# A nanobody against ketohydroxyglutarate aldolase: substitutions across the binding surface

## Sequences and site

Target, ketohydroxyglutarate aldolase from a Chitinophagaceae bacterium, possibly one domain of it: MSDKNQKKFIAVVDENQTDKINEIAEQLKKEGAKIDQVLSFTGIITGSTPNLQKLNKVDGVKSVEEDRENYAL

Starting nanobody, 119 residues: QVQLQESGGGLVQAGGSLRLSCAASGITDSRPIYAWYRQTPGKQRERIAIILPSGSPTYVDSVKGRFTISRDDAKNTMYLQMNSLIPEDTAVYYCNLLPWIDGPLEAFWGRGTQVTVSS

Structure prediction before any mutation:
């Protein structure tokens, strides 16, 4: 599998499920994500994935967005 | 190096509005993640709103529809528009900045601004 298809992402964990953030990160891995950071205090998980749509369905994930370099200022 | 200064807090009647600002200095080449937290005595800080570099906001249910987080990256400033305030919104509100990149990240915090909503 070529890494060229990986999209960087930022996932926001539901505020009431931040105590399960490590379980949520493991579920993201099962959906094909490579995890870069798990920021338990803020409820943020970062990483890369070939398929952003699969990550939106993980329980405890409130939103996922692609982390595109050079977002408009 | 990163410093955050909140402003706009105060005393307001129930049903009223306030707009909080968080001015950041010392930000370099990243576009940070901003968040607002609030804390009442005896409780842990609660994340109430977060805004991603794209401008996409996320809210806890208790403020959704009443509060709006926004960012102006040209001014390195984040805002929280607070409408339809209720006494349960009384708290110290903290600005939080999380640098975009690199490994385990230390969050930066403002000193907080008091919001008091009287009935």
């Amino acid at each position: 599998m070529s890494d060229k298809n990986q999209k960087k992402f930022i996932a926001v964990v539901d505020e009431n499920q931040t105590d399960k953030i490590n379980e949520i990160a493991e579920q993201l891995k099962k959906e094909g994500a490579k995890i870069d950071q798990v920021l338990s205090f803020t409820g943020i998980i970062t990483g890369s994935t070939p398929n952003l749509q699969k990550l939106n369905k993980v329980d405890g994930v409130k939103s996922v967005e692609e982390d595109r370099e050079n977002y408009a200022l | 190096q990163v410093q955050l200064q909140e402003s706009g807090g105060g005393l307001v009647q129930a049903g009223g509005s306030l707009r909080l600002s968080c001015a950041a200095s010392g930000i370099t080449d990243s576009r940070p993640i901003y968040a607002w937290y609030r804390q009442t005595p005896g409780k842990q800080r609660e994340r109430i709103a977060i805004i991603l570099p794209s401008g996409s906001p996320t809210y806890v249910d208790s403020v959704k529809g009443r509060f709006t987080i926004s960012r102006d990256d040209a001014k390195n400033t984040m805002y929280l528009q607070m409408n339809s305030l209720i006494p349960e919104d009384t708290a110290v509100y903290y600005c939080n900045l999380l640098p975009w990149i690199d490994g385990p990240l230390e969050a930066f915090w403002g000193r907080g601004t008091q919001v008091t909503v009287s009935s």

All structures and effects on binding described here were computed by a prediction model; they were plausible estimates, not measurements. Nanobody residues were numbered sequentially along the chain, not by an antibody scheme.

The modelled site on the target combined a greasy surface (Ile10, Val12, Leu39, Ile44) with a charged surround (Glu15, Lys62, Glu65, Asp67) and a loop carrying Tyr71 and Leu73. All three CDR loops of the nanobody met it. From CDR1, Arg31 and Ile33 reached Tyr71, Leu73 and Ile10. CDR2 lay along Val12, Lys62 and Glu65, while CDR3 placed Leu98 against Leu39 and Thr42, and Trp100 against Ile10. In the framework, the Arg47 side chain hydrogen-bonded to the backbone of target Val13 and Thr42 and formed a salt bridge with target Glu15.

Each mutant below was compared with the parent sequence, meaning the best design up to that point.

## CDR2 and the neighboring loops

The first mutant carried two substitutions, lysine in place of Pro53 in CDR2 and isoleucine in place of Asp102 in CDR3. It came out level with the parent sequence, which was retained. Pro53 had rested on target Tyr71; Lys53 also touched Ile10 and Asp67, formed a salt bridge with Asp67, and made a backbone hydrogen bond to Glu65. Residue 102 had no steady contact before and only a marginal one, with Gln37, after. The added contacts brought no predicted gain, and the pairing left open whether one change masked the other.

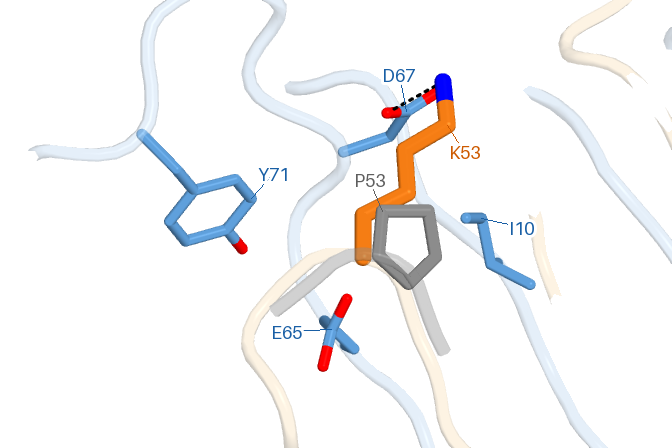
Close-up of lysine in place of Pro53 (old side chain gray, new one orange), with target residues Ile10, Glu65, Asp67 and Tyr71 in blue. Each close-up shows one of several predicted models, with close polar atoms joined by dashes; the text follows the consensus of the predictions, so the two can differ.

The next mutant combined phenylalanine in place of Ile33 in CDR1 with leucine in place of Ser56 in CDR2. It came out behind in the prediction, and the parent sequence stayed. Ile33 had sat against target Ile10, whereas Phe33 turned to Ile44. Ser56 gave up its hydrogen bond to Glu65, and Leu56 merely lay against that charged residue. A greasy side chain was probably a poor partner for a carboxylate, though the two effects could not be separated. A new salt bridge between Arg31 and target Asp67 did not offset the predicted loss.

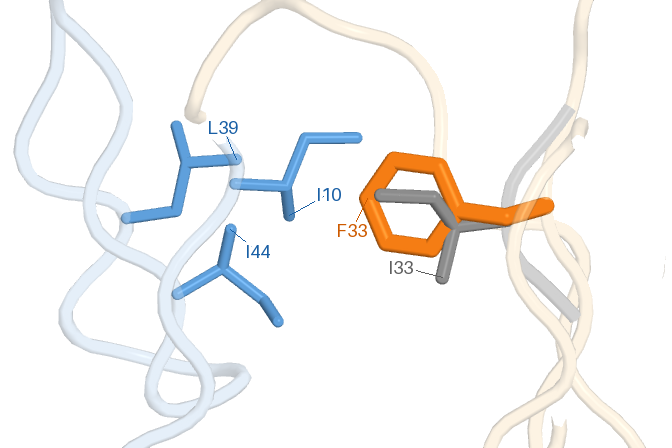
Close-up of phenylalanine in place of Ile33, with target residues Ile10, Leu39 and Ile44 drawn.

Tryptophan in place of Tyr34 in CDR1 and leucine in place of Thr58 in CDR2 were then introduced together. This mutant came out ahead in the prediction and became the parent sequence. Position 34 had no steady target contact in either form. Thr58 had touched target Lys62; Leu58 lay against Val12 and Ser63 instead. Greasy contact with Val12 plausibly helped, but Trp34 could have contributed indirectly. Trp100 lost its contact with Ile10 in this model.

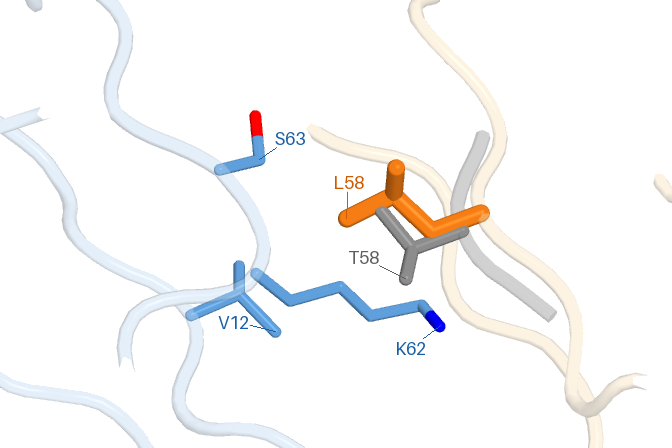
Close-up of leucine in place of Thr58, with target residues Val12, Lys62 and Ser63 drawn.

Position 53 was revisited with threonine in place of Pro53 alone. The prediction showed no real difference, so the parent sequence was kept. Pro53 now rested on target Ile10, a contact that Thr53 almost entirely lost, grazing only Ile10 and Glu69. Elsewhere, Trp100 regained Ile10, and Leu105 exchanged packing against Gln37 for a backbone hydrogen bond to it. These gains may have balanced the loss.

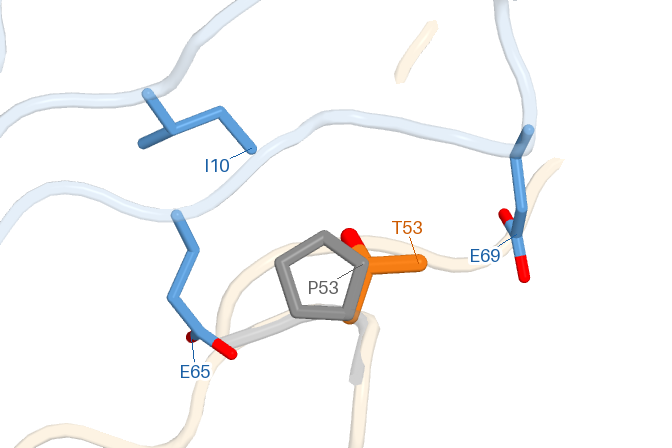
Close-up of threonine in place of Pro53, with target residues Ile10, Glu65 and Glu69 drawn.

## The center of CDR2

One mutant paired valine in place of Leu52 in CDR2 with aspartate in place of Asn96 at the base of CDR3. It was predicted to bind far more weakly, and the parent sequence stayed. Leu52 had lain against target Val12 and Glu65, while Asn96 had only brushed Thr42. The model did not place this mutant reliably on the target, so no new contacts could be read. Valine's smaller side chain may have filled the site less well, but the added charge at position 96 was an equally open explanation.

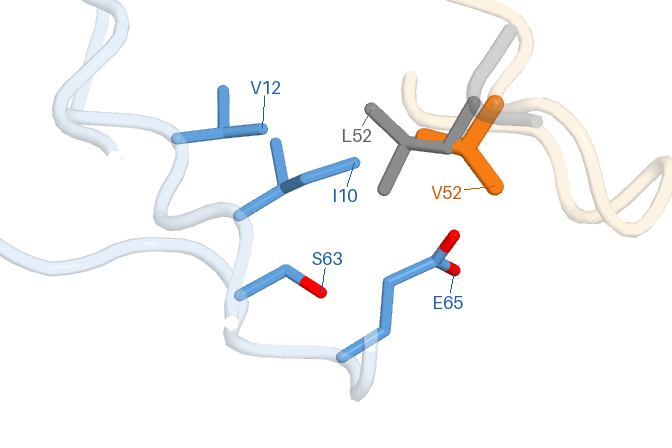
Close-up of valine in place of Leu52, laid onto the earlier design's pose, with target residues Ile10, Val12, Ser63 and Glu65 drawn.

Alanine in place of Ser56, tested alone, came out ahead in the prediction and was carried into the parent sequence. The serine's hydrogen bond to target Glu65 disappeared, leaving Ala56 with only a slight touch there. Trp100 meanwhile regained its contact with Ile10. The result suggested that this hydrogen bond was dispensable and that a small, nonpolar residue was well tolerated beside Glu65.

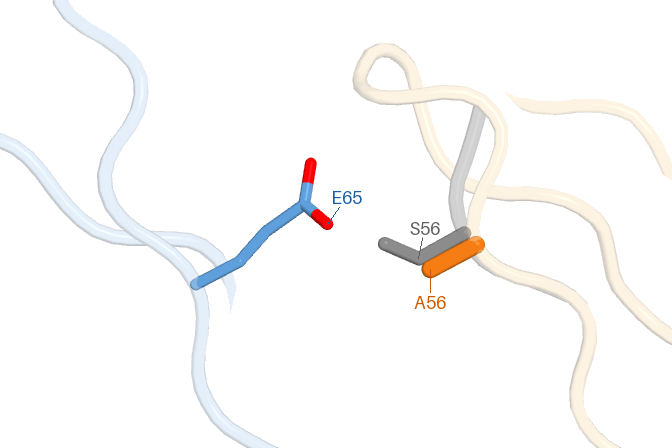
Close-up of alanine in place of Ser56, with target residue Glu65 drawn.

Isoleucine in place of Leu52 was another single substitution. Despite its modest chemistry, it came out far behind in the prediction and was not adopted. Ile52 kept its contact with target Glu65 but lost Val12. Arg31 also left Glu69, and Ser54 lost its backbone hydrogen bond to Glu65. Leucine and isoleucine are equally greasy and equal in atom count, so the inference was that side-chain shape mattered here.

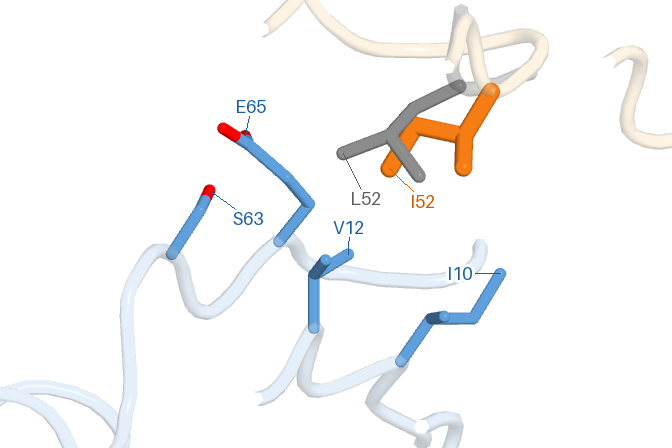
Close-up of isoleucine in place of Leu52, with target residues Ile10, Val12, Ser63 and Glu65 drawn.

## CDR3 and its contacts with CDR2

Alanine in place of Pro57 in CDR2 was combined with arginine in place of Pro104 in CDR3. The mutant was predicted to bind more tightly and became the parent sequence. Residue 57 had no steady target contact before or after. Pro104 had barely met target Gln37, whereas Arg104 lay firmly against it; a long polar side chain plausibly suited that polar neighbor. Arg31 lost its salt bridge with Asp67 and its contact with Glu69, so the predicted gain came despite losses in CDR1. The share owed to each substitution remained unknown.

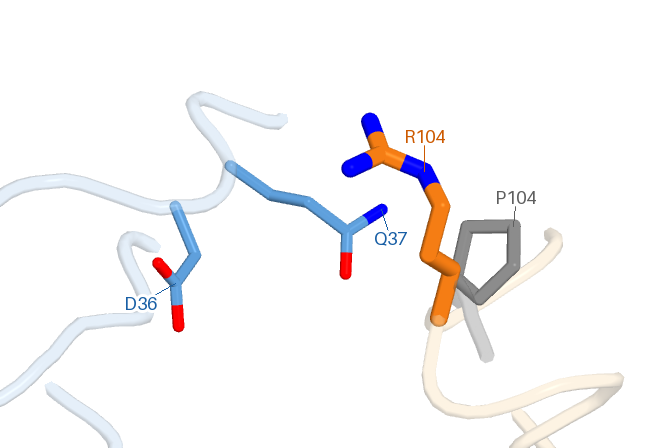
Close-up of arginine in place of Pro104, with target residues Asp36 and Gln37 drawn.

Two CDR2 substitutions followed, alanine in place of Ser54 and glycine in place of Tyr59. Together they came out behind in the prediction, leaving the parent sequence unchanged. Ser54 had met target Glu65 through both backbone and side-chain hydrogen bonds; Ala54 kept only the backbone bond, plus some packing. Gly59 retained the backbone hydrogen bond that Tyr59 had made to Lys62. Pro53 lost Tyr71. Loss of the serine hydroxyl, of the tyrosine ring, or of both could account for the decline.

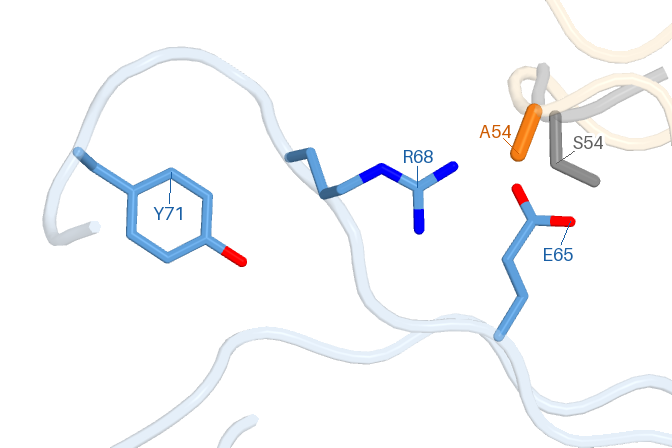
Close-up of alanine in place of Ser54, with target residues Glu65, Arg68 and Tyr71 drawn.

Valine in place of Ile50 in CDR2 and phenylalanine in place of Leu98 in CDR3 made up another mutant. It was predicted to bind more weakly, and the parent sequence was retained. Ile50 had packed against target Val12, but the shorter Val50 had no steady contact. Phe98, by contrast, kept Thr42 and added Leu39 and Ile44. Ile33 also gained Ile44 and Trp109 gained Thr42, while Trp100 lost Ile10. The lost contact at position 50 may have outweighed the broader one at 98, but the pair did not settle the matter.

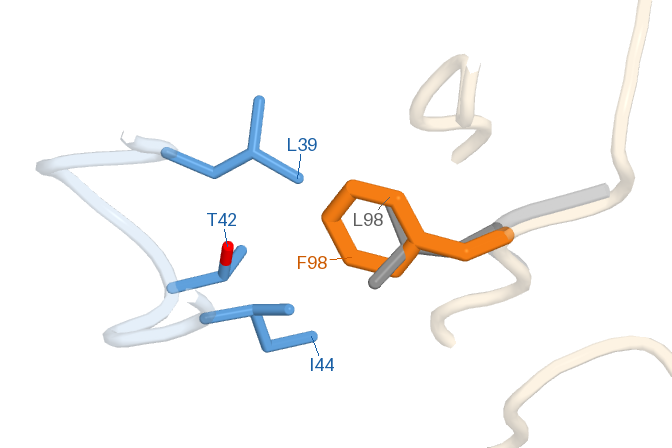
Close-up of phenylalanine in place of Leu98, with target residues Leu39, Thr42 and Ile44 drawn.

Position 98 was changed again, with valine in place of Leu98 alongside lysine in place of Arg104. This mutant matched the parent sequence in the prediction, and the parent was kept. Val98 moved from target Thr42 to Ile44, and Ile33 gained Ile44 as well. Lys104 stayed against Gln37, as Arg104 had. Both replacements preserved the general character of the originals, greasy at 98 and long and positively charged at 104, which fitted the neutral result.

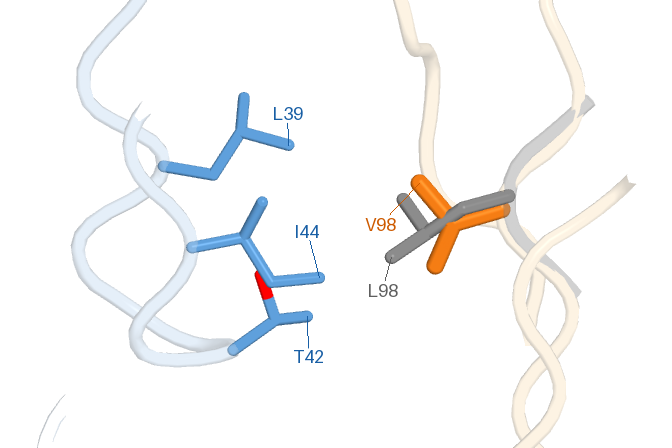
Close-up of valine in place of Leu98, with target residues Leu39, Thr42 and Ile44 drawn.

Aspartate in place of Ser54 was joined to methionine in place of Leu105 in CDR3. The mutant came out behind in the prediction and was set aside. Asp54 kept the backbone hydrogen bond to target Glu65 but brought a second negative charge close to it, a likely source of repulsion. Met105 preserved the backbone hydrogen bond to Gln37 and the packing on Leu39, and added Thr46. Pro53 lost Tyr71 and Trp100 lost Ile10, so the charge clash was not the only change.

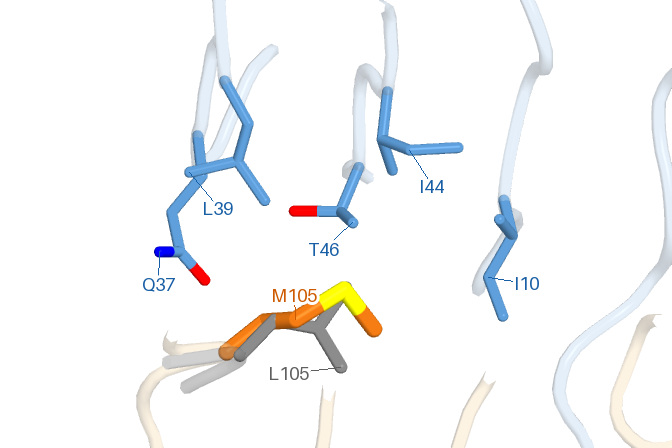
Close-up of methionine in place of Leu105, with target residues Ile10, Gln37, Leu39, Ile44 and Thr46 drawn.

## The CDR1 edge

Arginine in place of Ser30 was tested by itself and left the prediction essentially unchanged, so the parent sequence remained. Ser30 had only grazed target Tyr71 and Ala72. Arg30 formed a salt bridge with Asp67, an expected match of opposite charges, but Trp100 lost its contact with Ile10. The gain and the loss may have cancelled.

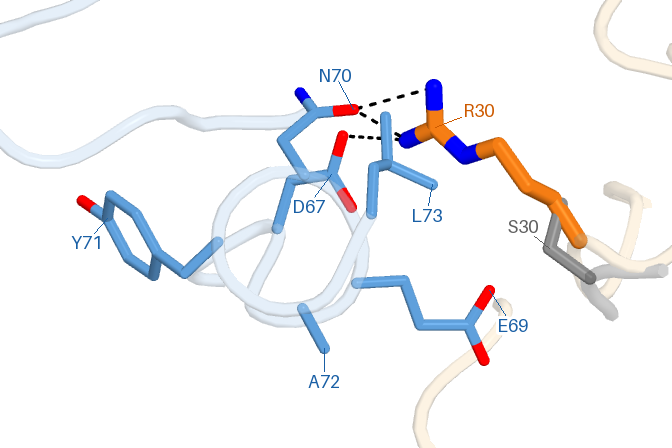
Close-up of arginine in place of Ser30, with target residues Asp67, Glu69, Asn70, Tyr71, Ala72 and Leu73 drawn.

Tyrosine in place of Asp29 was then combined with threonine in place of Ser30. This mutant, too, ranked about even with the parent sequence, which was kept. Asp29 had shared a backbone-to-backbone hydrogen bond with target Leu73; Tyr29 barely reached that residue, and Thr30 had no steady contact. In exchange, Arg31 formed a salt bridge with Asp67 and packed against Glu69. That new charge pairing may have compensated for the lost hydrogen bond.

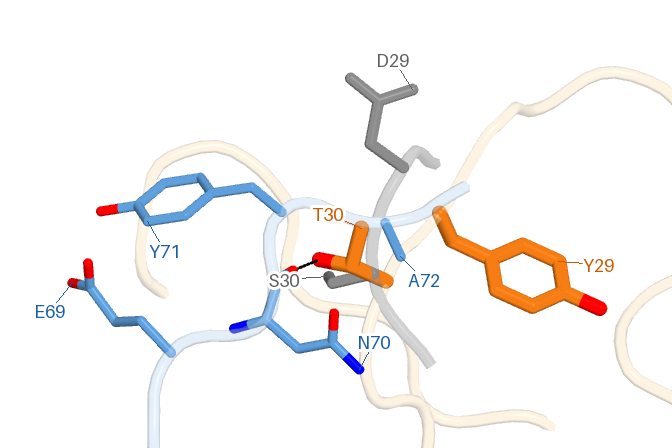
Close-up of threonine in place of Ser30 and tyrosine in place of Asp29, with target residues Glu69, Asn70, Tyr71 and Ala72 drawn.

## Leu105 and the CDR2 partners

Phenylalanine in place of Leu58 and glutamine in place of Leu105 came next as a pair. The mutant was predicted to bind far more weakly, and the parent sequence stayed. Phe58 held on to target Lys62 and Ser63 but lost Val12. Gln105 kept the backbone hydrogen bond to Gln37 yet gave up Leu39, as might be expected when a polar side chain replaced a greasy one. Ile50 gained Ile44, while Pro53 lost Tyr71 and Trp100 lost Ile10. The damage could not be assigned to either substitution.

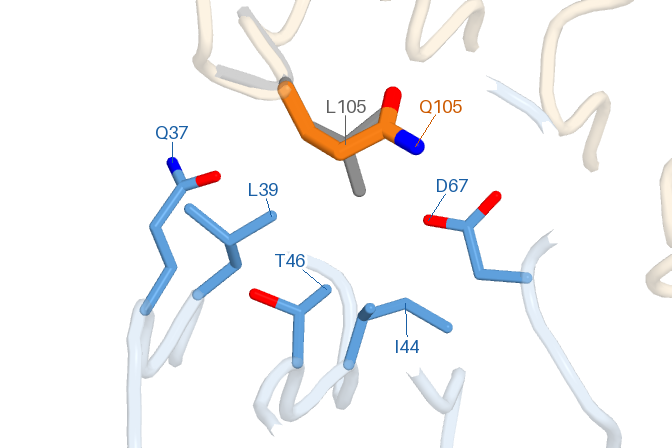
Close-up of glutamine in place of Leu105, with target residues Gln37, Leu39, Ile44, Thr46 and Asp67 drawn.

Valine in place of Ile33 and isoleucine in place of Leu105 were both conservative substitutions. Even so, the mutant came out behind in the prediction and was not carried forward. The smaller Val33 only skimmed target Ile10, which Ile33 had packed against. Ile105 kept its backbone hydrogen bond to Gln37 and its contact with Leu39, and added Thr46. Pro53 again lost Tyr71 and Trp100 lost Ile10. Weaker filling beside Ile10 was one plausible reason.

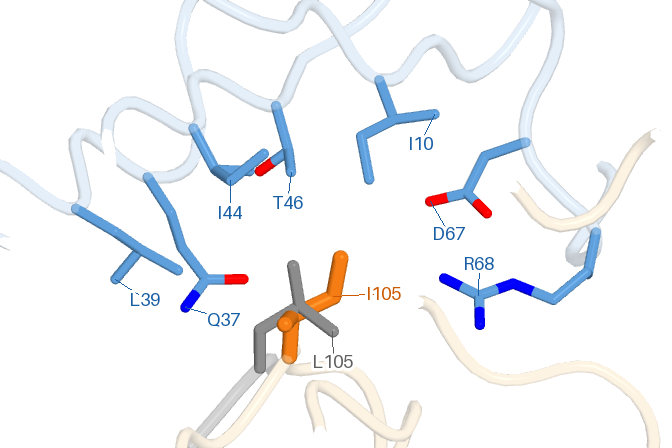
Close-up of isoleucine in place of Leu105, with target residues Ile10, Gln37, Leu39, Ile44, Thr46, Asp67 and Arg68 drawn.

Tryptophan in place of Tyr59 was paired with valine in place of Leu105. The result fell far behind the parent sequence in the prediction, and the parent was retained. Yet Trp59 kept the backbone hydrogen bond to target Lys62, and Val105 kept both the hydrogen bond to Gln37 and the packing on Leu39. Asp29 even gained a salt bridge with Arg68, which Pro53 also touched. Pro53 lost Tyr71 and Trp100 lost Ile10, but these contacts did not clearly explain so large a drop.

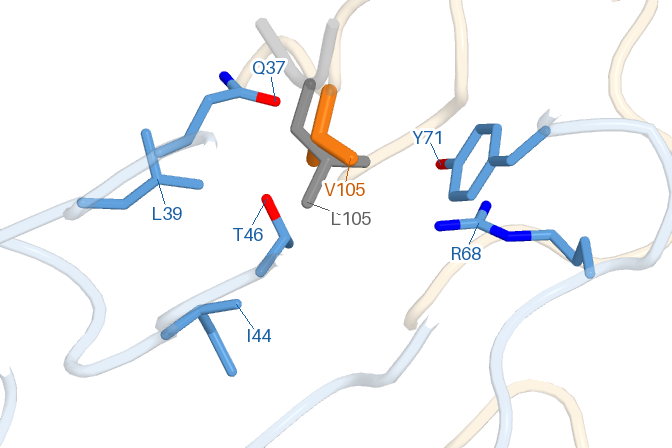
Close-up of valine in place of Leu105, with target residues Gln37, Leu39, Ile44, Thr46, Arg68 and Tyr71 drawn.

Valine in place of Tyr59 examined that position alone. It was predicted to bind more weakly, and the parent sequence was kept. Val59 lost the backbone hydrogen bond to target Lys62 and hardly approached it. Pro53 lost Tyr71, and Leu58 lost Val12. Because the side chain at 59 made no listed target contact of its own, the tyrosine may have helped indirectly, by supporting its CDR2 neighbors.

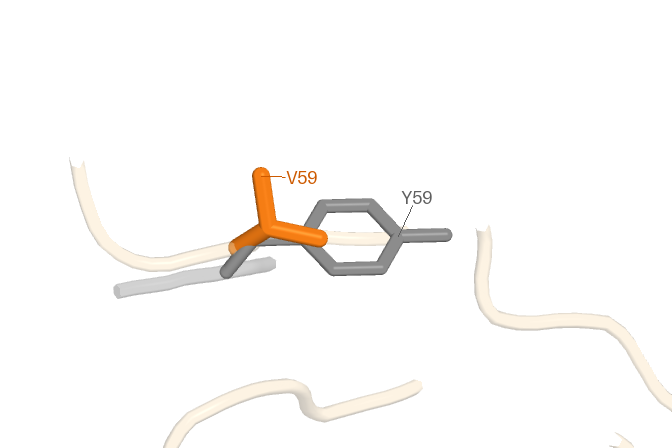
Close-up of valine in place of Tyr59; no target residue was close enough to be drawn.

## Asp29 in CDR1

Serine in place of Asp29 was tested as a single substitution and came out level with the parent sequence, which stood. The backbone-to-backbone hydrogen bond between Asp29 and target Leu73 was lost, and Ser29 only brushed Tyr71. That bond therefore appeared to contribute little to the prediction.

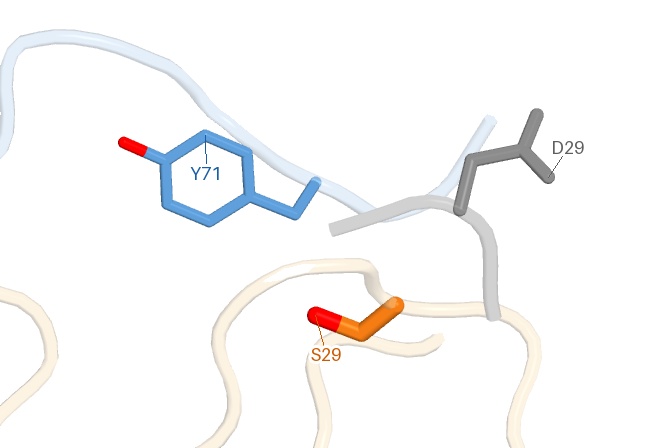
Close-up of serine in place of Asp29, with target residue Tyr71 drawn.

## The final sequence

The best design overall carried five substitutions: Trp34, Ala56, Ala57, Leu58 and Arg104. It came out far ahead of the starting nanobody in the prediction, with a confidently modelled interface.

Final nanobody: QVQLQESGGGLVQAGGSLRLSCAASGITDSRPIWAWYRQTPGKQRERIAIILPSGAALYVDSVKGRFTISRDDAKNTMYLQMNSLIPEDTAVYYCNLLPWIDGRLEAFWGRGTQVTVSS

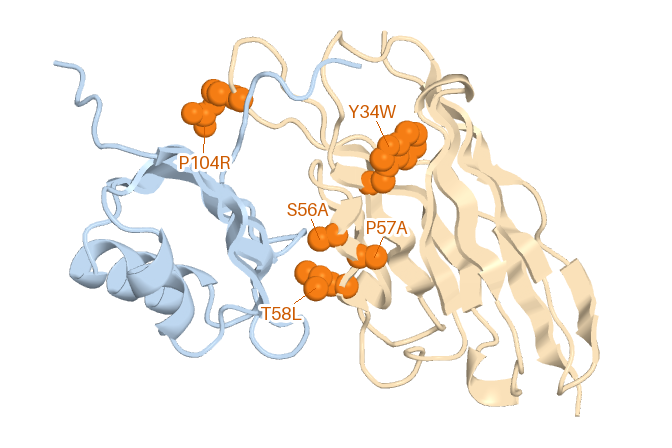
The whole final complex, target pale blue and nanobody pale orange, with the side chains that differ from the start shown as orange spheres.

## What this target wants from a binder

The predictions favored a greasy CDR2 surface against target Val12, with a demanding fit. Leucine at 52 was the clearest requirement: isoleucine alone cost a great deal, and valine also failed, though in a pair. Leucine at 58 was favored over threonine and phenylalanine, with the caveat that both comparisons included a second substitution. Tyrosine at 59 was worth keeping, since valine alone was worse and the pairs containing glycine or tryptophan also fell behind.

Near target Glu65, the predictions favored serine at 54 and alanine at 56. A negative charge at 54 was best avoided, and a bulky greasy residue at 56 looked unpromising, although each had been tested only in a pair.

Isoleucine at 33, facing Ile10, and leucine at 105, facing Leu39, were the safer choices: every pair that altered either one came out behind. Isoleucine at 50 was likewise the cautious choice. Position 98 appeared to accept leucine or valine, and 104 a long, positively charged side chain beside Gln37. Positions 29, 30 and 53 were more forgiving. Arg47 was never varied, but its bonds to Val13, Thr42 and Glu15 persisted in the final model and gave reason to leave it alone.

More broadly, added contacts did not guarantee a better prediction. New salt bridges to Asp67 brought no clear gain, whereas small changes in greasy side chains could be costly.